Designing a minibinder against a GST N-terminal domain-containing protein

The target is a GST N-terminal domain-containing protein from Gammaproteobacteria, possibly a single domain of it, with the sequence: MLKEIISMFSEKFSKNDDNSETFIKDHYLYHYSSCPFCFRVSIGMKKLGINMEKRNIHEGTEYYNELKNGGGNTMVPCLRIDNNGESKWLYESADIMRYLENNFASND

The starting minibinder has the sequence: QNELSSSAIALIAAILAPIYKEMYNYVKRRVKNGGGNEEELRRKAERELFDIAKDLIDLLRKQQ

Co-folded model of the target and the binder:
């Protein structure tokens, strides 16, 4: 049920011509497809007009292991922020959204 | 005009209902597993749901 709803949202708001979104490098969103709190973050990013690489921890083992070994916690959503060889791992959808809003929201 | 159509409102409701159910299932699992206070977890989930609703409304208004 929820996975199907997320797919409907992705199709509705996924446009080839809507590439006006700003791609944020060195940020990686760890998630899985039926995660409601991950969906919260996806919607927030769409509203902010940003996008980033997403790493589905249920597709293979590579991203799950990155999250476990690097972040120390396998819960999602988790935002990995890379800066000059160091990684910060931000958990909790509300905290992720606060970070994104503070750093990527339009300013007057 | 920034008002939402009936079909946009229906779409929002169709998205929110199953998300609400999944968030409540998450809360029940966390409380059953000793992961925190039920009322606090429910309030967190409800705030997340309201934030989802707000963002969906904003997105659909921009498409008009």
């Amino acid at each position: 049920m929820l996975k199907e709803i997320i797919s409907m949202f992705s199709e509705k708001f996924s446009k080839n011509d809507d590439n006006s979104e700003t791609f944020i490098k060195d940020h990686y969103l760890y998630h899985y497809s039926s995660c409601p709190f991950c969906f919260r973050v996806s919607i927030g990013m769409k509203k902010l007009g940003i996008n980033m690489e997403k790493r589905n921890i249920h597709e293979g083992t590579e991203y799950y292991n990155e999250l476990k070994n690097g972040g120390g916690n396998t819960m999602v959503p988790c935002l990995r922020i890379d800066n000059n060889g160091e990684s910060k791992w931000l958990y909790e959808s509300a905290d992720i959204m606060r970070y994104l809003e503070n750093n990527f929201a339009s300013n007057d | 005009q920034n008002e939402l159509s009936s079909s946009a409102i229906a779409l929002i409701a169709a998205i929110l209902a199953p998300i609400y159910k999944e968030m409540y299932n998450y809360v029940k699992r966390r409380v059953k597993n000793g992961g925190g206070n039920e009322e606090e977890l429910r309030r967190k989930a409800e705030r997340e749901l309201f934030d989802i609703a707000k963002d969906l409304i904003d997105l659909l208004r921009k498409q008009q």

All structures and binding effects here are computed predictions, and none has been measured in an experiment.

Round 1. We begin with two substitutions in the binder, M to I at position 23 and D to Q at position 51, and predicted binding is essentially unchanged. On the first helix, isoleucine rests against the target's P36 and F37, as methionine does. On the second, glutamine still lies along the target's R40 but has no charge to continue the aspartate's salt bridge. The binder's D55 also loses its salt bridge to R40, and its E48 loses a hydrogen bond to the backbone of target A94. These polar contacts seem dispensable here, unless the two substitutions offset each other. The starting design remains the running best.

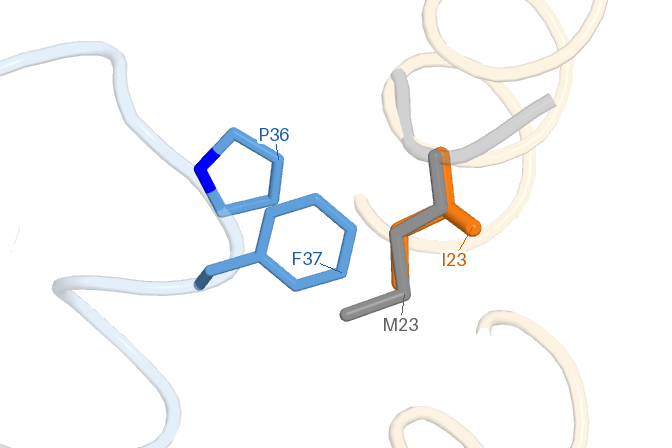
M to I at binder position 23 beside target P36 and F37, with the old side chain in gray, the new one in orange and the target's residues in blue. The close-ups each come from a single predicted structure, whose polar contacts are dashed; the text follows the consensus of the predictions, so the two can differ.

Round 2. Next, on the second helix, come D to Y at position 55 and L to W at position 59. The design ranks far worse. In the running best, D55 forms salt bridges with the target's R40 and K47 and touches its I43, while L59 sits against target F9, F13 and K46. The variant cannot be placed reliably on the target, so we have no new contacts to read. Removing a well-paired charge while adding two large rings could plausibly disrupt the fit, but we cannot separate the two substitutions. Neither is kept.

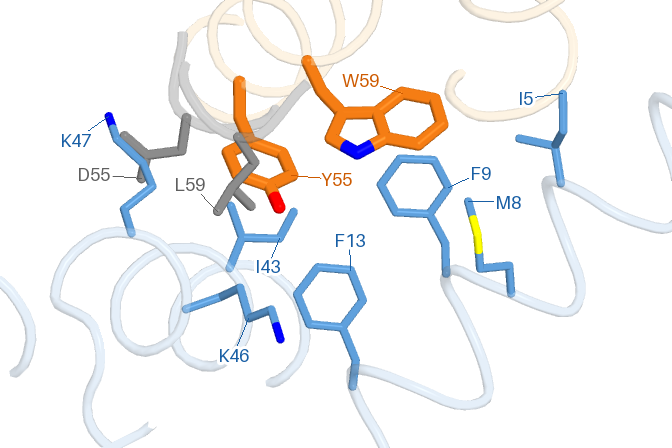
D to Y at binder position 55 and L to W at position 59, with target residues including F9, F13, I43, K46 and K47.

Round 3. We change Y to R at position 26 and E to D at position 48, and the predicted effect is strongly negative. Both original residues touch the target's F37. The binder's E48 also forms a salt bridge with target R40 and hydrogen bonds with S93 and the backbone of A94. Again the binding mode is uncertain. Arginine puts a positive charge where a ring used to meet F37, and aspartate has a shorter reach than glutamate, so either could be responsible. The running best stands.

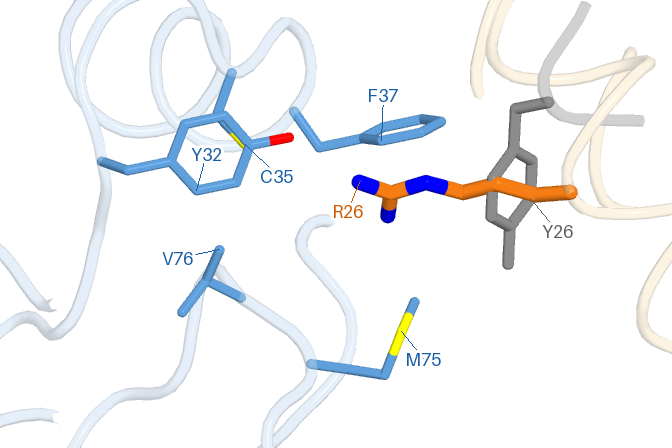
Y to R at binder position 26, with target Y32, C35, F37, M75 and V76.

Round 4. A single substitution, D to A at position 51, is predicted to improve binding. Alanine gives up the salt bridge to the target's R40 yet stays in contact with it. Next door, the binder's I52 gains a contact with target F39, while its E48 loses the hydrogen bond to the A94 backbone. Alanine suits a helix better than aspartate does, and a small neutral residue may let this helix settle more comfortably. Glutamine in round 1 also removed the charge, with no gain in that pairing, so neutrality alone may not be enough. The design with A51 becomes the running best.

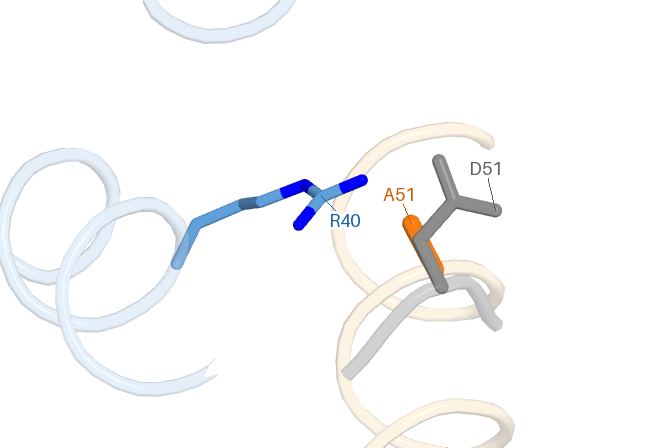
D to A at binder position 51, next to target R40.

Round 5. On the first helix we try E to F at position 22, and the design ranks much worse. Phenylalanine touches the same target residues as glutamate, L2 and P36, and a hydrophobic ring might look like a natural partner for them. Across on the other helix, however, the binder's I52 loses target F39, and its D55 loses the salt bridge to target R40. The rigid ring may shift how the whole binder sits, although the local contacts do not explain so large a drop. We keep E22.

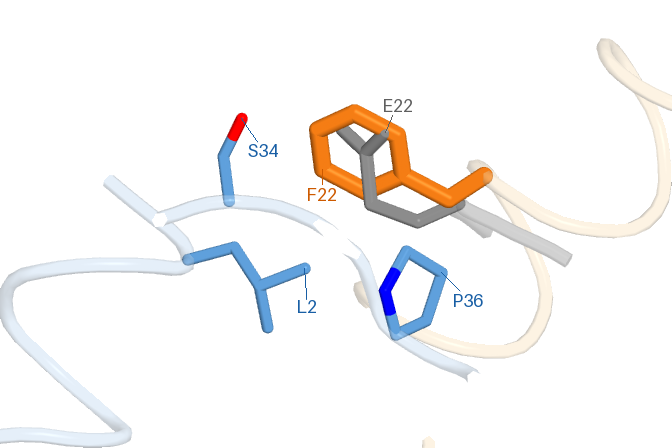
E to F at binder position 22, with target L2, S34 and P36.

Round 6. Pairing L to F at position 56 with Q to L at position 63 is predicted to impair binding. Phenylalanine keeps the leucine's contacts with target F9 and I43. Near the binder's C-terminus, L63 still touches target F13 and N16, but cannot make the glutamine's hydrogen bond to N16. On the first helix, the binder's L11 loses target K12 and its I15 loses target F39. The cost could come from the missing hydrogen bond, or from a larger ring pushing the neighbouring helix away. Both substitutions are set aside.

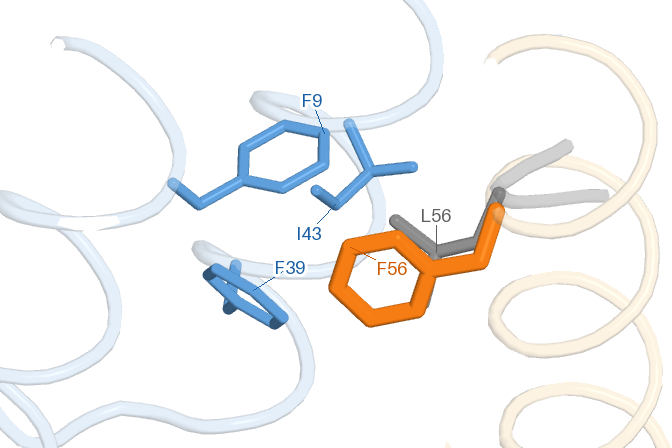
L to F at binder position 56, with target F9, F39 and I43.

Round 7. Now we change Y to W at position 26, which is predicted to be harmless but no real help. Tryptophan lies against the target's F37 just as tyrosine does. Additional contacts appear between binder P18 and target M1, and between binder L59 and target F9, without moving the ranking. There appears to be room for a bigger ring here, though no reward for it. The running best retains Y26.

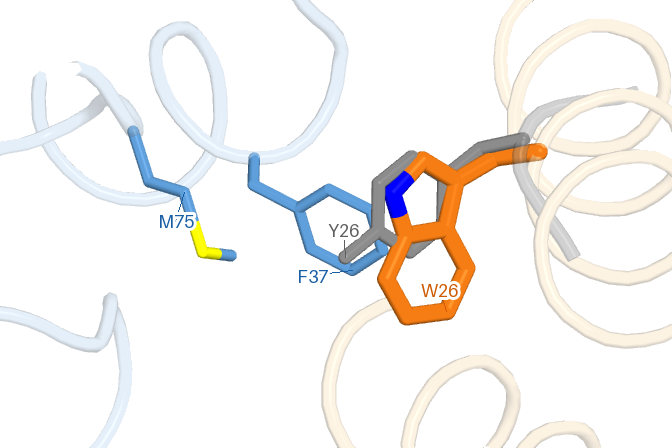
Y to W at binder position 26, with target F37 and M75.

Round 8. We take Q to L at position 63 on its own, and the design ranks about level with the running best. Leucine maintains the contacts with target F13 and N16 and gives up the hydrogen bond to N16. That bond seems to be worth little, as is common near the frayed end of a helix. This also helps us interpret round 6, where the phenylalanine at binder position 56 is now the likelier cause of the decline. We stay with Q63.

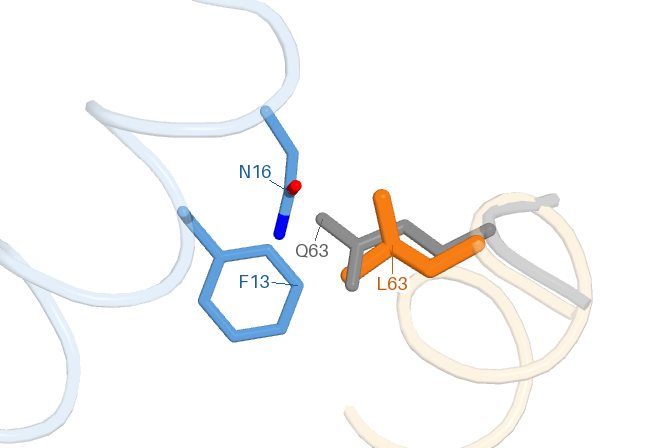
Q to L at binder position 63, with target F13 and N16.

Round 9. With Y to N at position 26, predicted binding is about the same. Asparagine is small and polar, yet it still reaches the target's F37. The binder's E48 recovers its hydrogen bond to the backbone of target A94, while its L56 loses touch with target I43. Since tyrosine, tryptophan and asparagine all serve, position 26 apparently does not depend on aromatic stacking. The substitution is not carried forward.

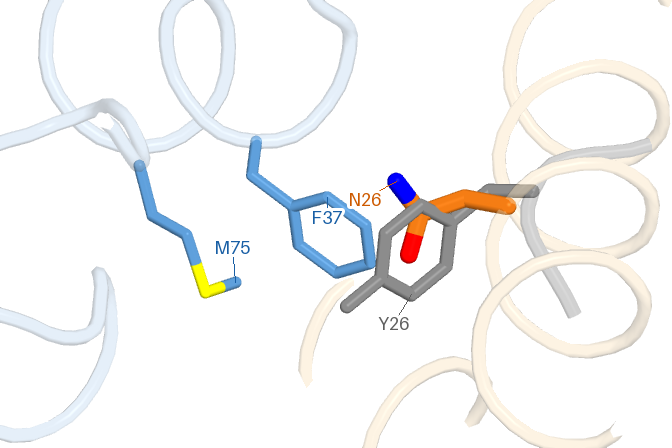
Y to N at binder position 26, with target F37 and M75.

Round 10. Changing E to M at position 48 is predicted to be very harmful. Methionine fills a similar space against the target's F37 and R40, but the hydrogen bond to target S93 disappears. Binder E22 also loses target P36, and binder I52 loses target F39. New contacts do not compensate: binder P18 and L59 meet target M1 and F9, and binder K62 forms a hydrogen bond with the backbone of target K47. The likely lesson is that this site needs a carboxylate, which can accept a hydrogen bond from serine and complement the nearby arginine. E48 stays.

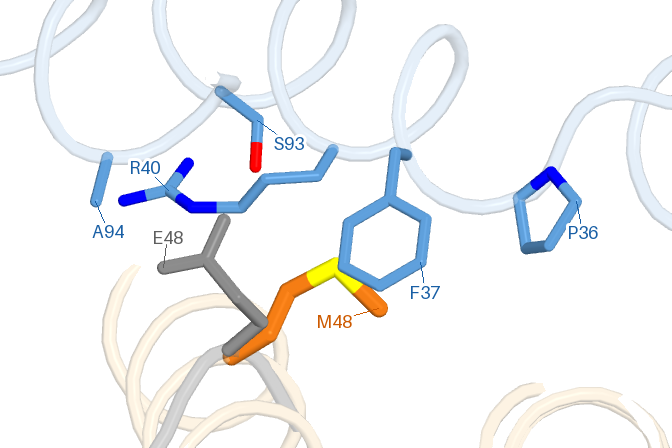
E to M at binder position 48, with target P36, F37, R40, S93 and A94.

Round 11. Two substitutions on the first helix, E to Y at position 22 and Y to M at position 26, leave predicted binding greatly reduced. Y22 keeps the contacts with target L2 and P36 and even adds a hydrogen bond to target Y32, while M26 stays against target F37. As in round 5, the binder's D55 loses its salt bridge to target R40, although that loss came without a net penalty in round 1. Because position 26 accepts varied side chains and phenylalanine at 22 fares badly alone, suspicion falls on the ring at 22. We keep neither substitution.

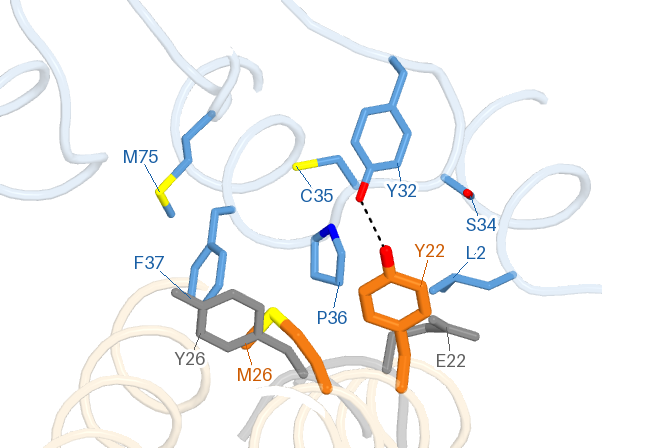
E to Y at binder position 22 and Y to M at position 26, with target residues including L2, Y32, P36 and F37.

Round 12. On the second helix we substitute A to W at position 45 and A to Y at position 51. This design ranks far worse. Where A45 only grazes the target's F37, tryptophan presses against both P36 and F37. Y51 lies along target R40, as the alanine does, and the salt bridge from binder D55 to R40 is lost. One or both rings may hold the helix away from a surface that alanine lets it approach closely. Both alanines remain in the running best.

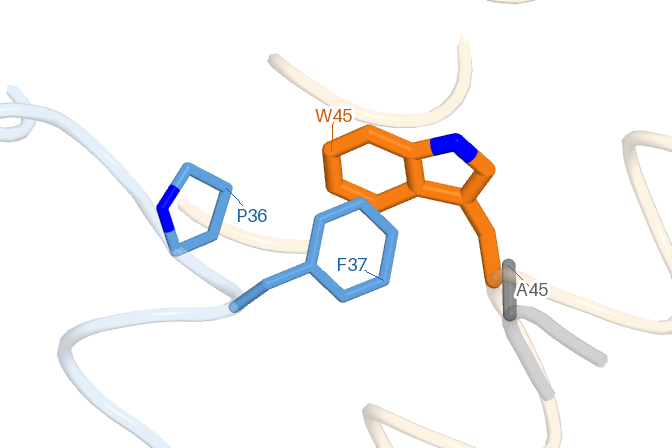
A to W at binder position 45, with target P36 and F37.

Round 13. We combine E to R at position 22 with E to D at position 48, and the predicted effect is positive. R22 keeps target L2 and P36 and also reaches S34, with a flexible chain that may adapt where the rings could not. D48 preserves the contacts with target F37 and R40 and the hydrogen bond to S93. The binder's A45 now sits firmly against F37, consistent with a shorter acid drawing the helix closer. We cannot assign the gain to either substitution. Still, aspartate is evidently acceptable here, which casts suspicion on R26 in round 3, albeit in a different background. The new running best carries R22, D48 and A51.

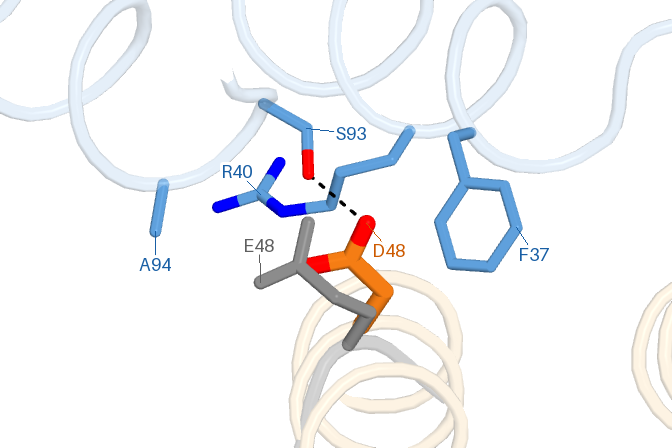
E to D at binder position 48, with target F37, R40, S93 and A94.

Round 14. With R to P at position 30 and L to I at position 56, the design ranks worse. R30 only brushes the target's M75, and proline makes no lasting contact with the target. I56 keeps the leucine's contact with target F9 and adds I43, so lost contacts hardly explain the result. Proline lacks the backbone hydrogen that a helix needs and may distort the first helix, though the branched shape of isoleucine could also contribute. The running best is unchanged.

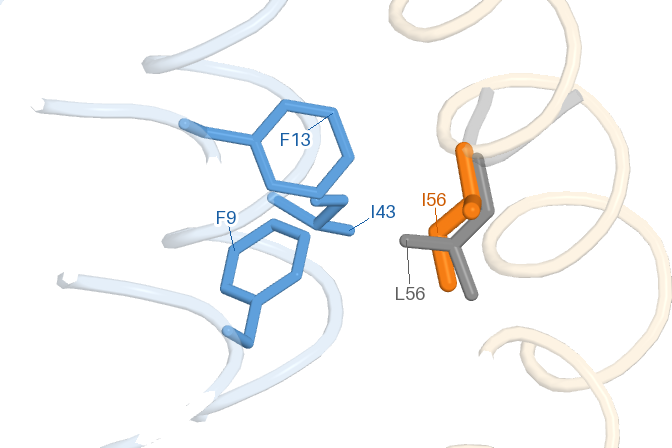
L to I at binder position 56, with target F9, F13 and I43.

Round 15. Next are A to G at position 51 and L to I at position 60, which together leave predicted binding about where it was. Glycine makes only a glancing contact with the target's R40, and isoleucine does not sustain the leucine's contact with target F13. Neither contact seems essential, and the tolerance of glycine fits the idea that position 51 mainly needs to stay out of the way. We retain A51 and L60.

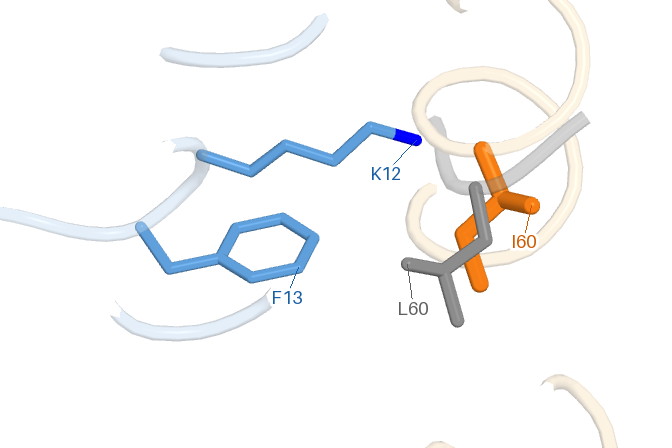
L to I at binder position 60, with target K12 and F13.

Round 16. We try Y to W at position 26 again, now with R22 and D48 present, and the predicted effect is neutral. The ring still meets the target's F37. Binder P18 and R30 gain contacts with target M1 and M75 respectively, while binder I15 loses target F9. In both backgrounds, then, tryptophan rearranges contacts at the margins without a net benefit. Y26 stays.

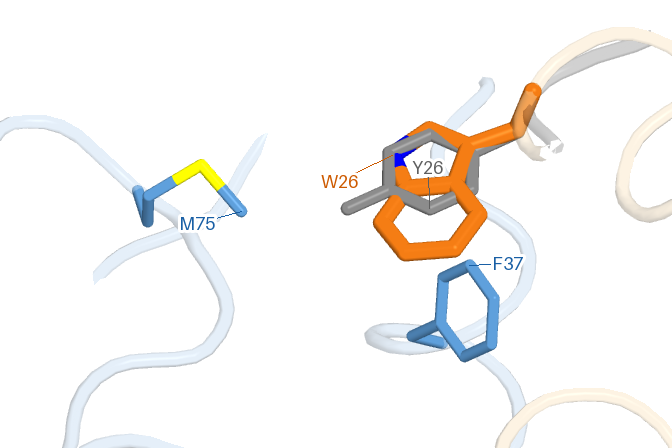
Y to W at binder position 26, with target F37 and M75.

Round 17. Changing D to W at position 48 is predicted to impair binding severely. Aspartate fits against the target's F37 and R40 and forms a hydrogen bond with its S93, whereas the tryptophan variant has no dependable placement on the target. A bulky ring probably cannot fit here or replace the carboxylate's chemistry. This agrees with the methionine result in round 10, and we keep D48.

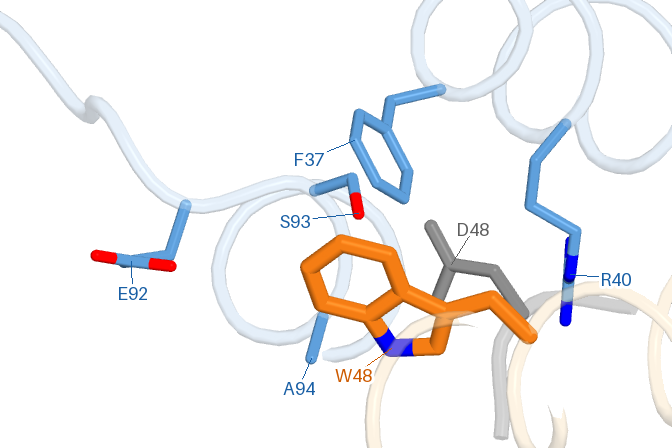
D to W at binder position 48, with target F37, R40, E92, S93 and A94.

Round 18. We change I to Q at position 19 and L to I at position 59, and the design ranks better. Q19 keeps the isoleucine's contact with target F39 but lets go of target L2. I59 touches the same target residues as leucine: F13, K46 and K47. Elsewhere, binder L11 gains target I5, while binder R22, D55 and L60 lose target L2, I43 and F13 respectively. The contacts do not readily explain the gain, and neither substitution is tested alone. Both are carried forward.

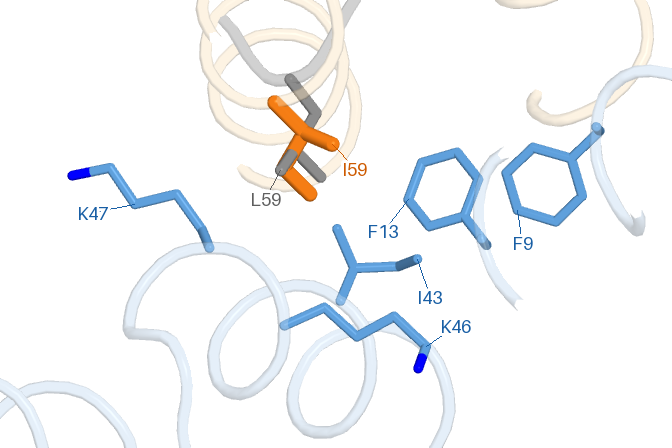
L to I at binder position 59, with target F9, F13, I43, K46 and K47.

The design from round 18 is the best overall. It carries Q19, R22, D48, A51 and I59, ranks far better than the start, and has a confidently predicted interface. Its sequence is: QNELSSSAIALIAAILAPQYKRMYNYVKRRVKNGGGNEEELRRKAERDLFAIAKDLIDILRKQQ

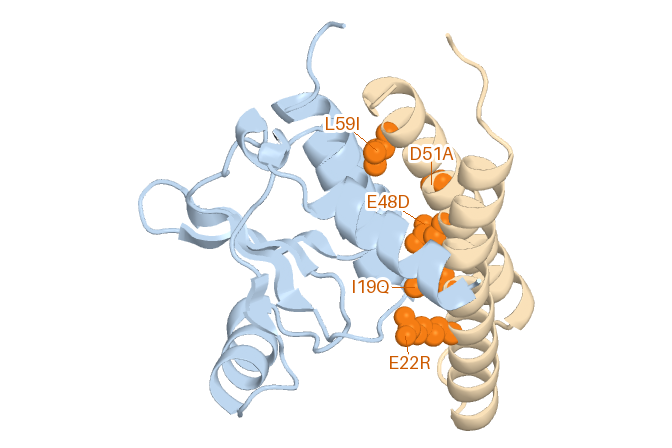
The whole final complex, with the target in pale blue, the binder in pale orange and the side chains that differ from the start as orange spheres.

So what does this target want from a binder? The predictions favor a close fit around the target's F37 and R40. The clearest preference is an acid at binder position 48 that forms a hydrogen bond with target S93, with aspartate in the best design and both methionine and tryptophan strongly disfavored. Around it, the predictions favor a small residue at binder position 51 and are consistent with keeping alanine at 45. Binder M23 and Y26 cover the target's P36 and F37 patch, and position 26 accepts several neutral side chains, though arginine is suspect. At position 22, flexible charged residues fare better than aromatic rings.

Farther along, the favored design lays aliphatic side chains at binder positions 11, 15, 52, 56 and 59 over the target's I5, F9, F13, F39 and I43, with binder Q19 also touching F39. Binder D55 and D58 form salt bridges with target R40 and K47 respectively, and binder K44 with target E92, although none of these is tested alone. Positions 60 and 63 appear forgiving.

What the predictions most often disfavor is added bulk. Designs with new rings at binder positions 22, 45, 48, 51, 55, 56 or 59 all rank lower, as does the one with proline at 30, though several of these substitutions appear only in pairs. Overall, the predictions favor a well-placed acid and compact side chains along the second helix over simply accumulating contacts.